The target is the ProP effector of Escherichia coli, in a sequence that may represent a single domain of the protein. Its site is largely helical, with adjoining loops, and mixes nonpolar residues such as P36, I40 and V59 with the polar N37 and the charged E34 and R56.

Target sequence: MTKRQRKNRKRINRLVEHWPELFNREKIQPLKVEIPNDLIQDIAIRELAFGAGALRAAVASYVQSPRYYRALMAGGARYDLKGQPCGKVTPQEQKEAETRLMVLNDRQKARKPR

The binder is a nanobody, with this starting sequence: EVQLVESGGGLVQPGGSLRLSCAASGFNFNNSWMSWVRQAPGKGLEWVAVISQDGNDKDYVDSVKGRFTISRDNAKKSLYLQMNSLRAEDTAVYYCARDPFWLLFSLGDDGYVRGQGTLVTVSS

A model of the two together, with the target as the first chain:
């Protein structure tokens, strides 16, 4: 497991710790498009030691992943902080996720894991 | 259509100051996190600063902390970067961008939707 992979795991674990109704390592779900706005507001209300930069990096680690792209490709609902349906993944978003997954898979083939 | 127009760049001496501006249109600026990114000659894009939609939460790359301040005016749909104590290493084209992590997806190297940029040159 690479240094970047260990960092990403830690970042995702912080999300699961604070918002377990939305973030679950076994059930990857499409997020509300403007979810960062809800997250930063919730951090302020609960007075969490979780800065905007750390939040940005954590959400990026979650959404920039093969599992998240596959969740988007499956379509269906997007989810809010309480784990409730909030909007839908559009057909265009499904197609874009497929393209991103293909690009990511091509990069992994070209770089061969060490 | 998303439009971002940066301005305020120029030639300054080390230790000097500049204020960059960005005019935004074609998207919901008031609900978007915004970033400044820069590209030094011959290098890739570097994230510089981010600001939340209401302006209350900010973060910076370590190399500019204490010297740069990001701000926004939601009524004017404008983003700003106050740059103080400028150094030669700050020389770059600076871009205003919607912050990509709230988008559907992002590519690591060039996931930013951004304007044409404004050149900042810090030289003696």
């Amino acid at each position: 497991m690479t240094k970047r992979q260990r960092k990403n795991r830690k970042r995702i674990n912080r999300l699961v710790e604070h918002w377990p109704e939305l973030f679950n390592r076994e059930k990857i779900q499409p997020l509300k498009v403007e979810i960062p706005n809800d997250l930063i507001q919730d951090i302020a209300i609960r007075e969490l030691a979780f800065g905007a930069g750390a939040l940005r990096a954590a959400v990026a680690s979650y959404v920039q992943s093969p599992r998240y792209y596959r969740a988007l490709m499956a379509g269906g609902a997007r989810y809010d902080l309480k784990g409730q349906p909030c909007g839908k993944v559009t057909p265009q978003e499904q197609k874009e996720a497929e393209t991103r997954l293909m690009v990511l898979n091509d990069r992994q083939k070209a770089r061969k894991p060490r | 259509e998303v439009q971002l127009v940066e301005s305020g760049g120029g030639l300054v001496q080390p230790g000097g100051s500049l204020r960059l501006s960005c005019a935004a249109s074609g998207f919901n600026f008031n609900n978007s996190w915004m970033s400044w990114v820069r590209q030094a000659p011959g290098k890739g894009l570097e994230w510089v600063a981010v600001i939340s939609q209401d302006g209350n939460d900010k973060d910076y790359v370590d190399s500019v902390k204490g010297r740069f301040t990001i701000s926004r005016d939601n009524a004017k749909k404008s983003l700003y970067l106050q740059m103080n104590s400028l150094r030669a290493e700050d020389t770059a084209v600076y871009y205003c961008a919607r912050d990509p992590f709230w988008l559907l997806f992002s590519l690591g190297d060039d996931g930013y939707v951004r304007g044409q940029g404004t050149l900042v040159t810090v030289s003696s």

All structures and binding effects here are computed, not measured, and may be mistaken. Numbering runs sequentially along each chain and follows no antibody scheme.

At the outset, the binder's first complementarity-determining region (CDR1) lies around target N37, CDR2 meets target I40 and G53, and CDR3 reaches from target P36 and R56 to R100 and R107. Each variant is built on the best design so far, the incumbent, and its substitutions are carried forward only if it displaces that design.

The first variant carries S35R in CDR1, where the serine grazes target R56. By the model's reckoning, it is a far weaker binder than the incumbent. No reliable pose emerges, plausibly because a long, positive side chain crowds and repels the target's arginine.

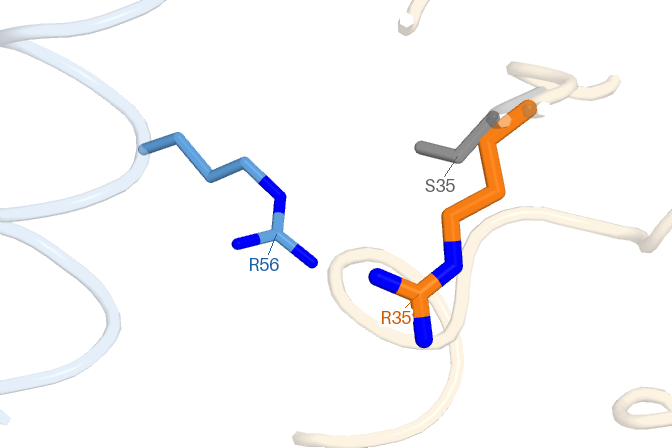
S35R beside target R56, with the old side chain in gray, the new one in orange and the target in blue. Here and below, any dashes link polar atoms that lie close in one sampled model; the description keeps to bonds found in a majority of the models.

W33Q, D59Y and L104Q come together. Binder W33 rests on target P36, I40 and A52 and hydrogen-bonds to N37, binder D59 lies against target G53, and binder L104 skims target Y68, L72 and R78. The variant is predicted to bind far worse and cannot be placed with confidence. Loss of the broad indole ring is a likely cause, though the three changes are not separated.

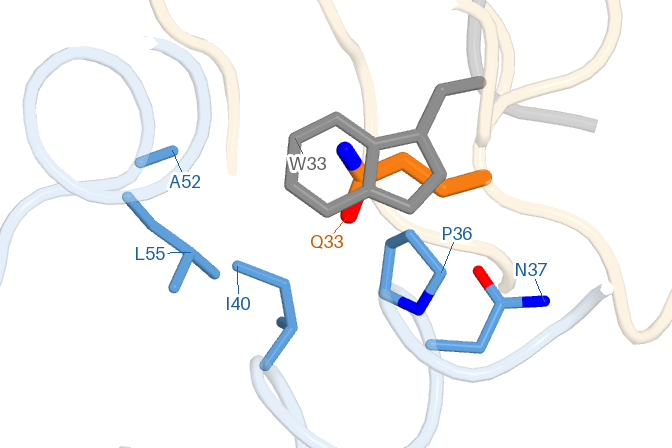
W33Q among target P36, N37, I40, A52 and L55.

D57F replaces a CDR2 aspartate that leans on target I40. The binder carrying it underperforms the incumbent in predicted binding, and its pose is uncertain. Phenylalanine might seem a natural partner for isoleucine, but the ring may be too bulky here.

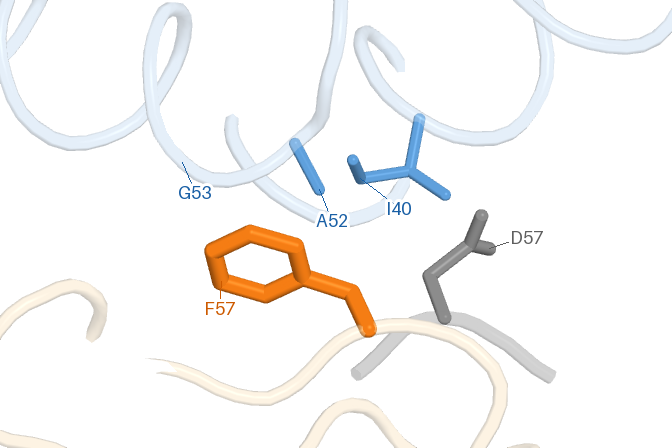
D57F near target I40, A52 and G53.

In CDR3, F105I and L107Y alter residues that respectively brush target E96 and rest on target R100. The pair appears favorable to modelled binding, and this variant becomes the incumbent. The pose shifts: binder I105 settles against target L31, V33, P36 and V59, with backbone hydrogen bonds to Y68 and R78, while binder Y107 meets target E93 and E96. Binder S106 also gains a backbone bond to target R78, although binder W47 and V50 draw away from target R56. The smaller, branched residue at 105 may let the loop enter a nonpolar hollow, but the credit belongs to the pair.

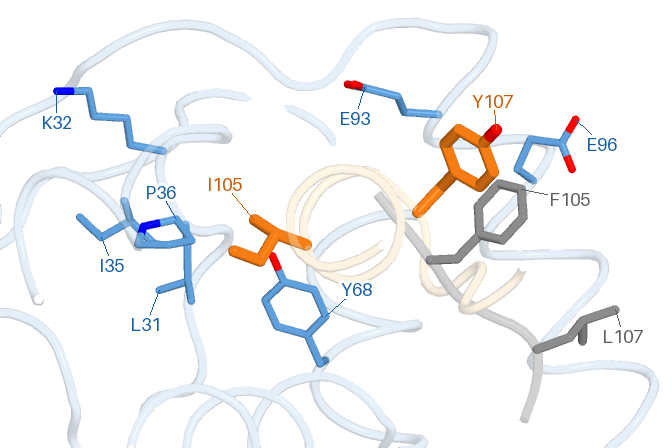
F105I and L107Y, with the old binder laid onto the new pose, near target L31, P36, Y68, E93 and E96.

F101L changes a CDR3 ring lying on target P36, R56 and V59. The binder ends up with better predicted binding, and the substitution is kept. Leucine retains those partners and adds target A60, while binder L104 releases target A60 and V63. A compact aliphatic side chain probably fits this helical surface more comfortably.

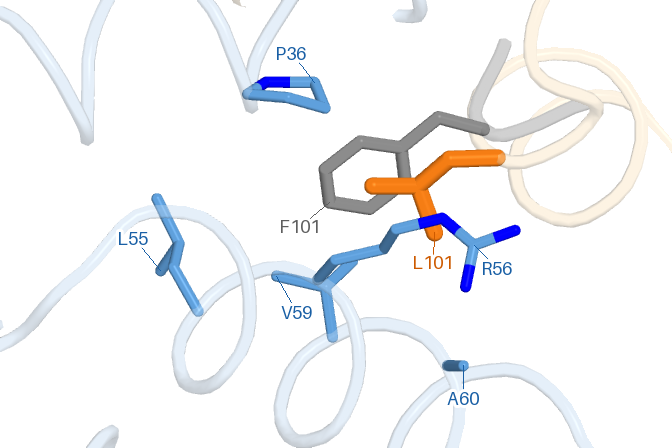
F101L against target P36, L55, R56, V59 and A60.

W33L exchanges the CDR1 tryptophan, which now covers target L55 as well as P36, I40 and A52, and still bonds to N37. The model rates this variant a much weaker binder and finds no dependable pose. Hydrophobicity alone seems insufficient, since leucine has neither the indole's breadth nor its hydrogen-bond donor.

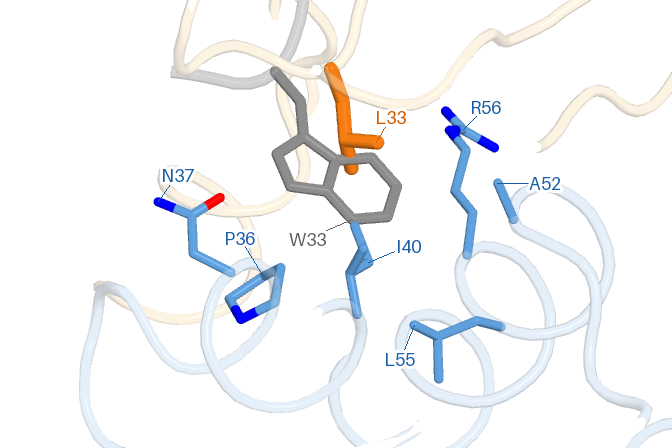
W33L among target P36, N37, I40, A52, L55 and R56.

N31K alters a CDR1 residue hydrogen-bonded to target N37, and Y112F a CDR3 residue at the fringe of target R56. The variant is computed to bind worse. Binder K31 keeps the backbone bond to target N37 and touches E34, but the side-chain bond is gone, and binder F112 has no lasting partner. Binder G108 also loses its backbone bond to target R100. These polar losses may account for the decline, which cannot be assigned to either substitution alone.

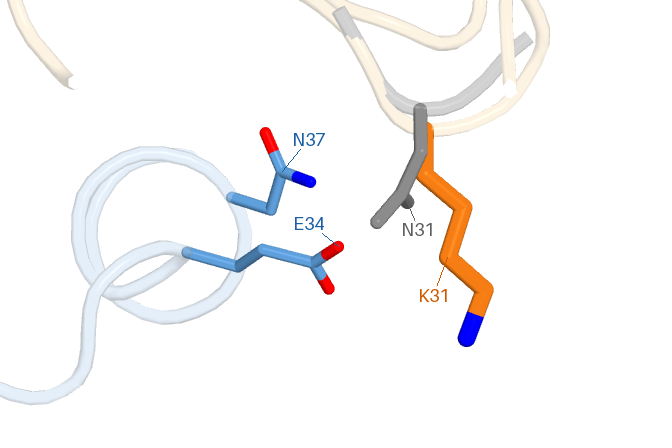
N31K beside target E34 and N37.

N31K is next combined with W102F and Y107L. In the incumbent, N31 bonds to target N37, W102 touches target V33, and Y107 lies along target E93 and E96. This binder outperforms the incumbent in the prediction and replaces it. Binder K31 holds the backbone bond to target N37, F102 spreads over target E34, P36 and N37, and L107 nestles among target Y69, L72, E96, A97 and R100. The smaller CDR3 side chains may seat the loop more closely, although no single contribution is isolated.

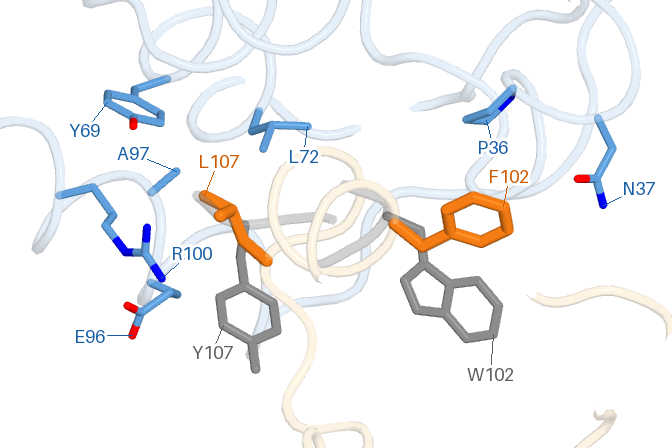
Y107L and W102F with target P36, N37, Y69, L72, E96, A97 and R100.

N56S affects a CDR2 residue with no persistent contact with the target. It seems unfavorable to predicted binding. Serine likewise finds no partner, while binder W33 gains target L55 and binder D57 gains target A52, so the contacts do not explain the result.

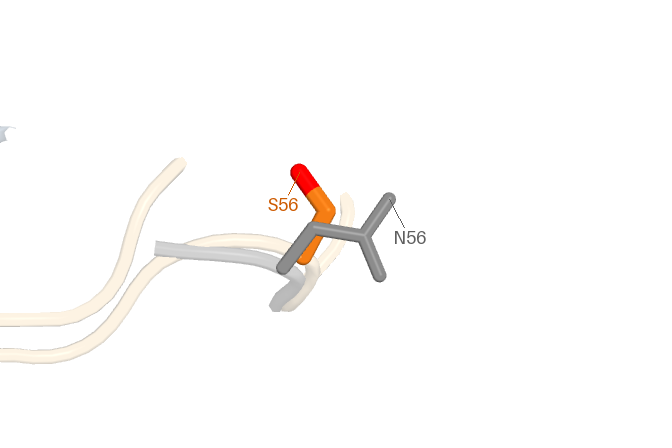
N56S, with no target residue near enough to be drawn.

F102Y, I105F and S106M all fall within CDR3. Binder F102 covers target E34, P36 and N37, I105 fills the hollow lined by target L31, V33, P36 and V59, and S106 touches target V33 and bonds to R78. The binder ends up binding far worse in the model, and none of the new residues keeps a steady hold on the target. Added bulk may lift the loop away, consistent with the marginal contact of F105 in the starting design.

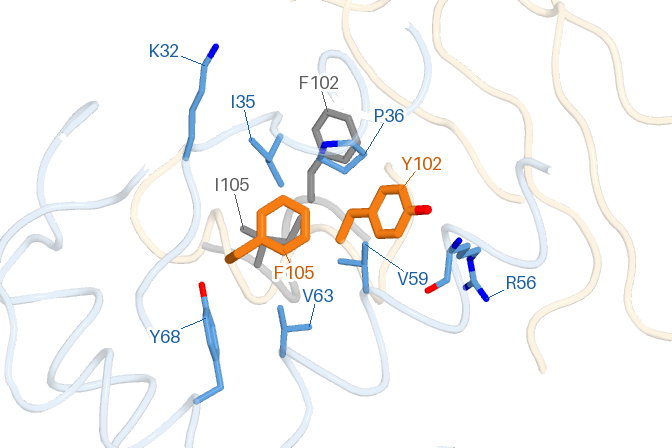
I105F and F102Y near target K32, I35, P36, R56, V59, V63 and Y68.

Q53Y and D59Y replace CDR2 residues resting on target N37 and G53, respectively. By the model's reckoning, the variant is about as good a binder as the incumbent, which stays. Both tyrosines keep the old partners, and binder Y53 also reaches target I40. These positions appear to have room for rings without profiting from them.

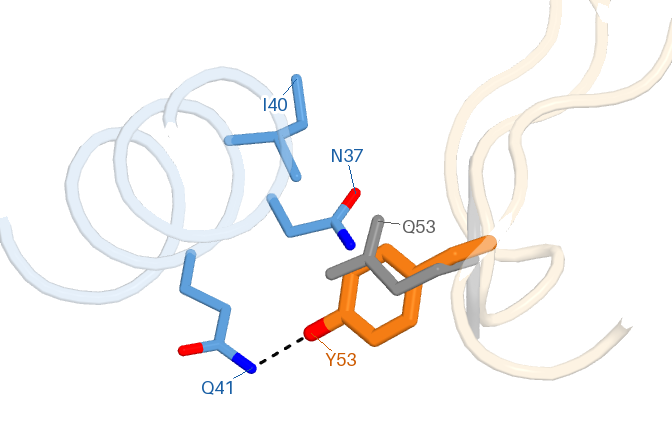
Q53Y beside target N37, I40 and Q41.

W33R, Q53T and S106H change the tryptophan over target P36, I40 and A52, the glutamine against target N37, and the serine beside target V33 and R78. The variant is expected to bind far worse, and no convincing pose is found. A charge on the tryptophan's nonpolar patch is a plausible cause, in line with the other replacements of W33, though the accompanying changes may contribute.

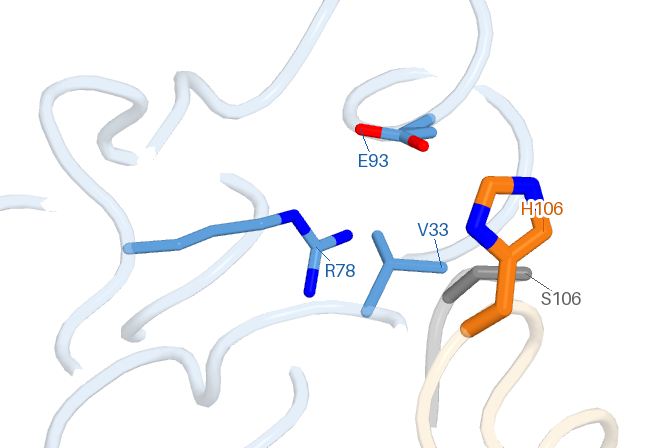
S106H near target V33, R78 and E93.

S32Y changes a CDR1 serine with no regular partner, and K58H a CDR2 lysine that just reaches target A52. The binder carrying both surpasses the incumbent in computed binding and succeeds it. Neither new residue engages the target more than before, but binder K31 forms a salt bridge with target E34, W33 regains target L55, and F102 adds target V33. The benefit is probably indirect, arising from how neighboring residues are positioned.

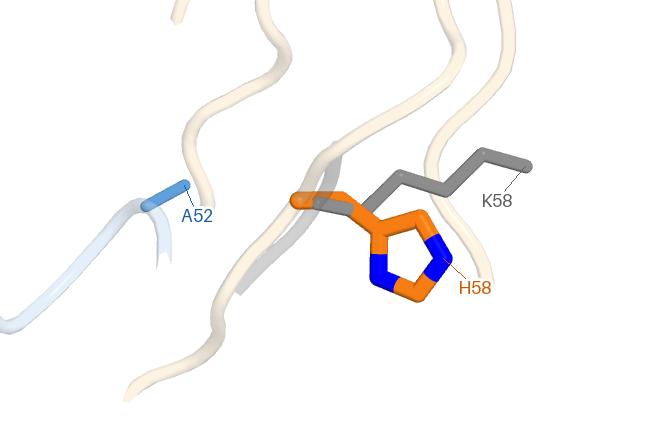
K58H beside target A52.

D99S and F102L replace, in CDR3, the aspartate salt-bridged to target R56 and the ring covering target V33, E34 and P36. Together they appear highly unfavorable to predicted binding, leaving the pose unresolved. Serine cannot balance the arginine's charge and leucine offers less flat surface, so either loss could matter.

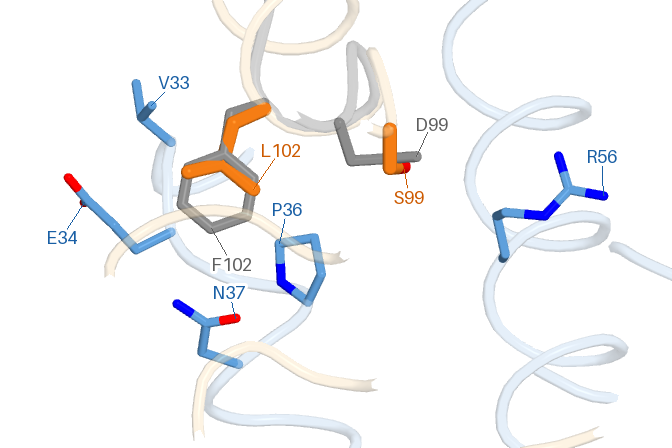
F102L and D99S with target V33, E34, P36, N37 and R56.

L101E and I105F alter the leucine on target P36, R56, V59 and A60 and the isoleucine in the neighboring hollow. Modelled binding ends up far worse, with no trustworthy placement. Although glutamate could in principle pair with target R56, it would probably be buried among nonpolar groups, and the ring at 105 may again fit poorly.

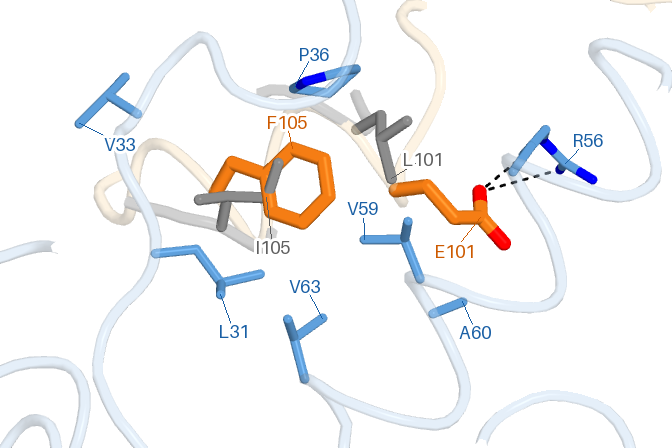
I105F and L101E among target L31, V33, P36, R56, V59, A60 and V63.

L107G removes the side chain lying among target Y69, L72, E96, A97 and R100. The model judges this variant roughly as good a binder as the incumbent, so leucine is retained. Glycine makes only glancing contact, while binder Y112 gains a hydrogen bond to target R56. The leucine's packing apparently adds little, or adjustments elsewhere offset its loss.

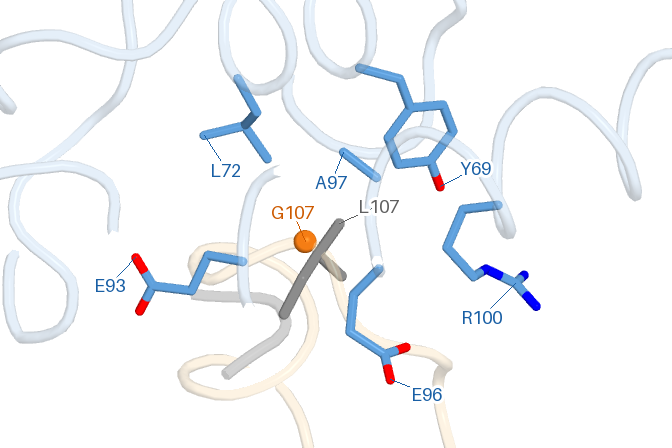
L107G near target Y69, L72, E93, E96, A97 and R100.

Q53S and F102Y change the glutamine against target N37 and the phenylalanine over target V33, E34 and P36. The variant is predicted to bind worse. Binder S53 only skims target I40, and Y102 loses target V33. The salt bridge from binder K31 to target E34 and the hydrogen bond from binder W33 to target N37 also vanish. Either the shorter side chain or the added hydroxyl may unsettle this polar network.

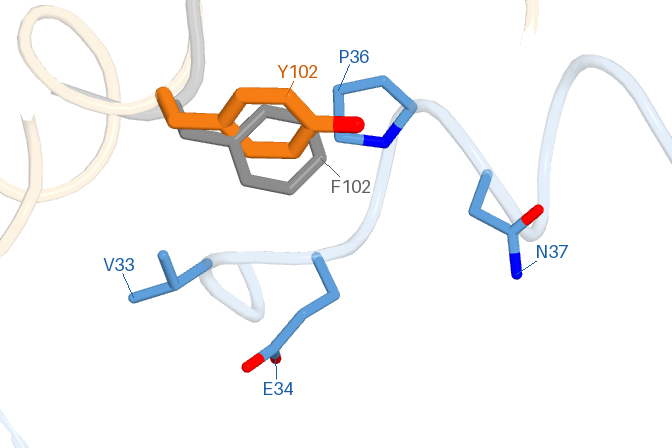
F102Y against target V33, E34, P36 and N37.

I105L accompanies L107G, changing both the isoleucine in the hollow around target V33 and the leucine beside target Y69 and L72. This binder about matches the incumbent in predicted binding and is not adopted. Binder L105 keeps the isoleucine's partners and backbone bonds and adds target I35 and V63, while G107 makes faint contact and S106 loses its bond to target R78. Since L107G alone changes little, the hollow seems to accept either aliphatic isomer in this setting.

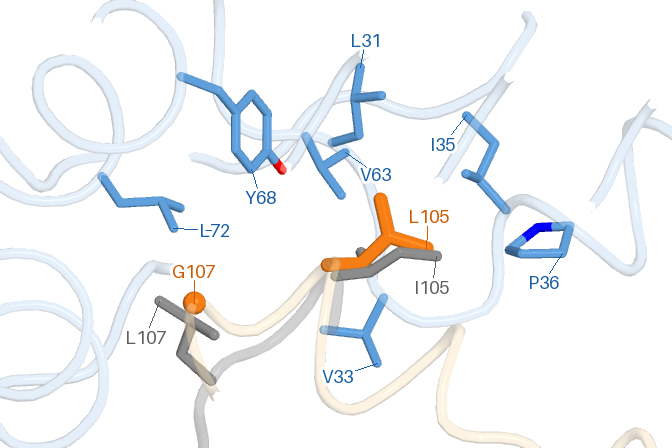
I105L and L107G with target L31, V33, I35, P36, V63, Y68 and L72.

F102W with I105L changes the ring on target V33, E34 and P36 along with the isoleucine whose backbone bonds to target Y68 and R78. The combination seems strongly unfavorable to computed binding. Binder W102 touches only target N37, L105 lacks contact with target V59 and the bond to Y68, and S106 loses its bond to target R78. The larger ring may displace the loop, but earlier incumbents carry W102 alongside I105, so the size of the penalty may depend on the pairing.

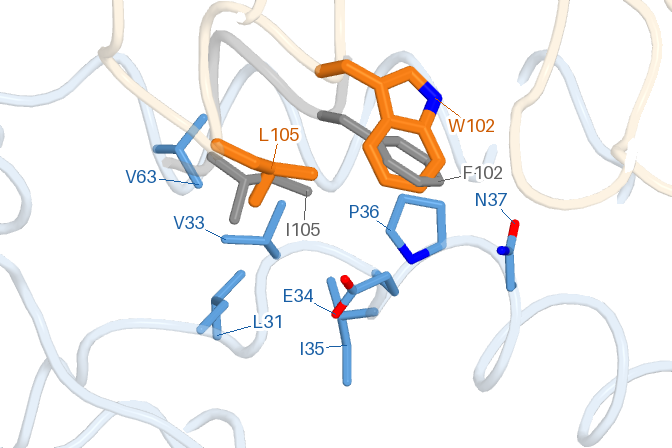
I105L and F102W among target L31, V33, E34, I35, P36, N37 and V63.

The best design overall is the incumbent established by S32Y and K58H, which also carries N31K, F101L, W102F and F105I, with position 107 back at its original leucine. It is predicted to bind far better than the starting design, through a confidently modelled interface.

Final sequence: EVQLVESGGGLVQPGGSLRLSCAASGFNFNKYWMSWVRQAPGKGLEWVAVISQDGNDHDYVDSVKGRFTISRDNAKKSLYLQMNSLRAEDTAVYYCARDPLFLLISLGDDGYVRGQGTLVTVSS

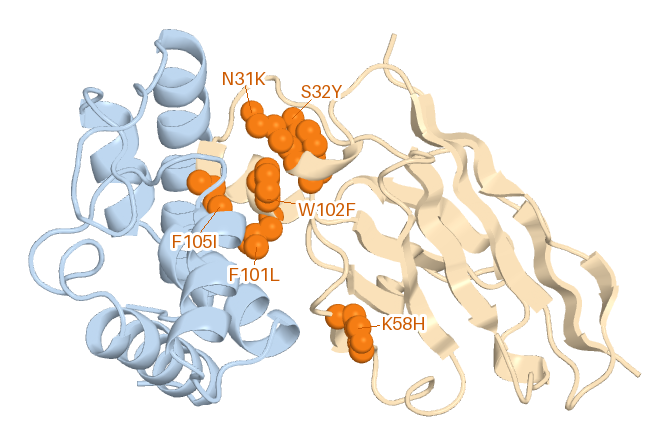
The whole final complex, with the target in pale blue, the binder in pale orange and the side chains that differ from the start as orange spheres.

The predictions favor a binder that surrounds target P36 with nonpolar side chains of well-matched size. In CDR3, this means leucine at 101 against target V59 and A60, phenylalanine at 102 across target V33 and E34, and isoleucine, or in some settings leucine, at 105, where the backbone bonds to target Y68 and R78. In CDR1, it means tryptophan at 33, which both covers target I40, A52 and L55 and bonds to target N37. Complementary charges border this core, with binder D99 facing target R56 and binder K31 facing target E34, although neither is tested alone. Binder positions 53 and 59 tolerate tyrosine and 107 tolerates glycine, while Y32 and H58 together seem to help indirectly.

The predictions disfavor replacing binder W33, or introducing arginine at 35, serine at 56 or phenylalanine at 57. They also count against combinations that remove D99, put a charge at 101, exchange the phenylalanine at 102 or return a ring to 105. Additional contacts do not by themselves improve predicted binding, which appears to depend more on side chains that let CDR3 sit closely while the surrounding polar bonds stay intact.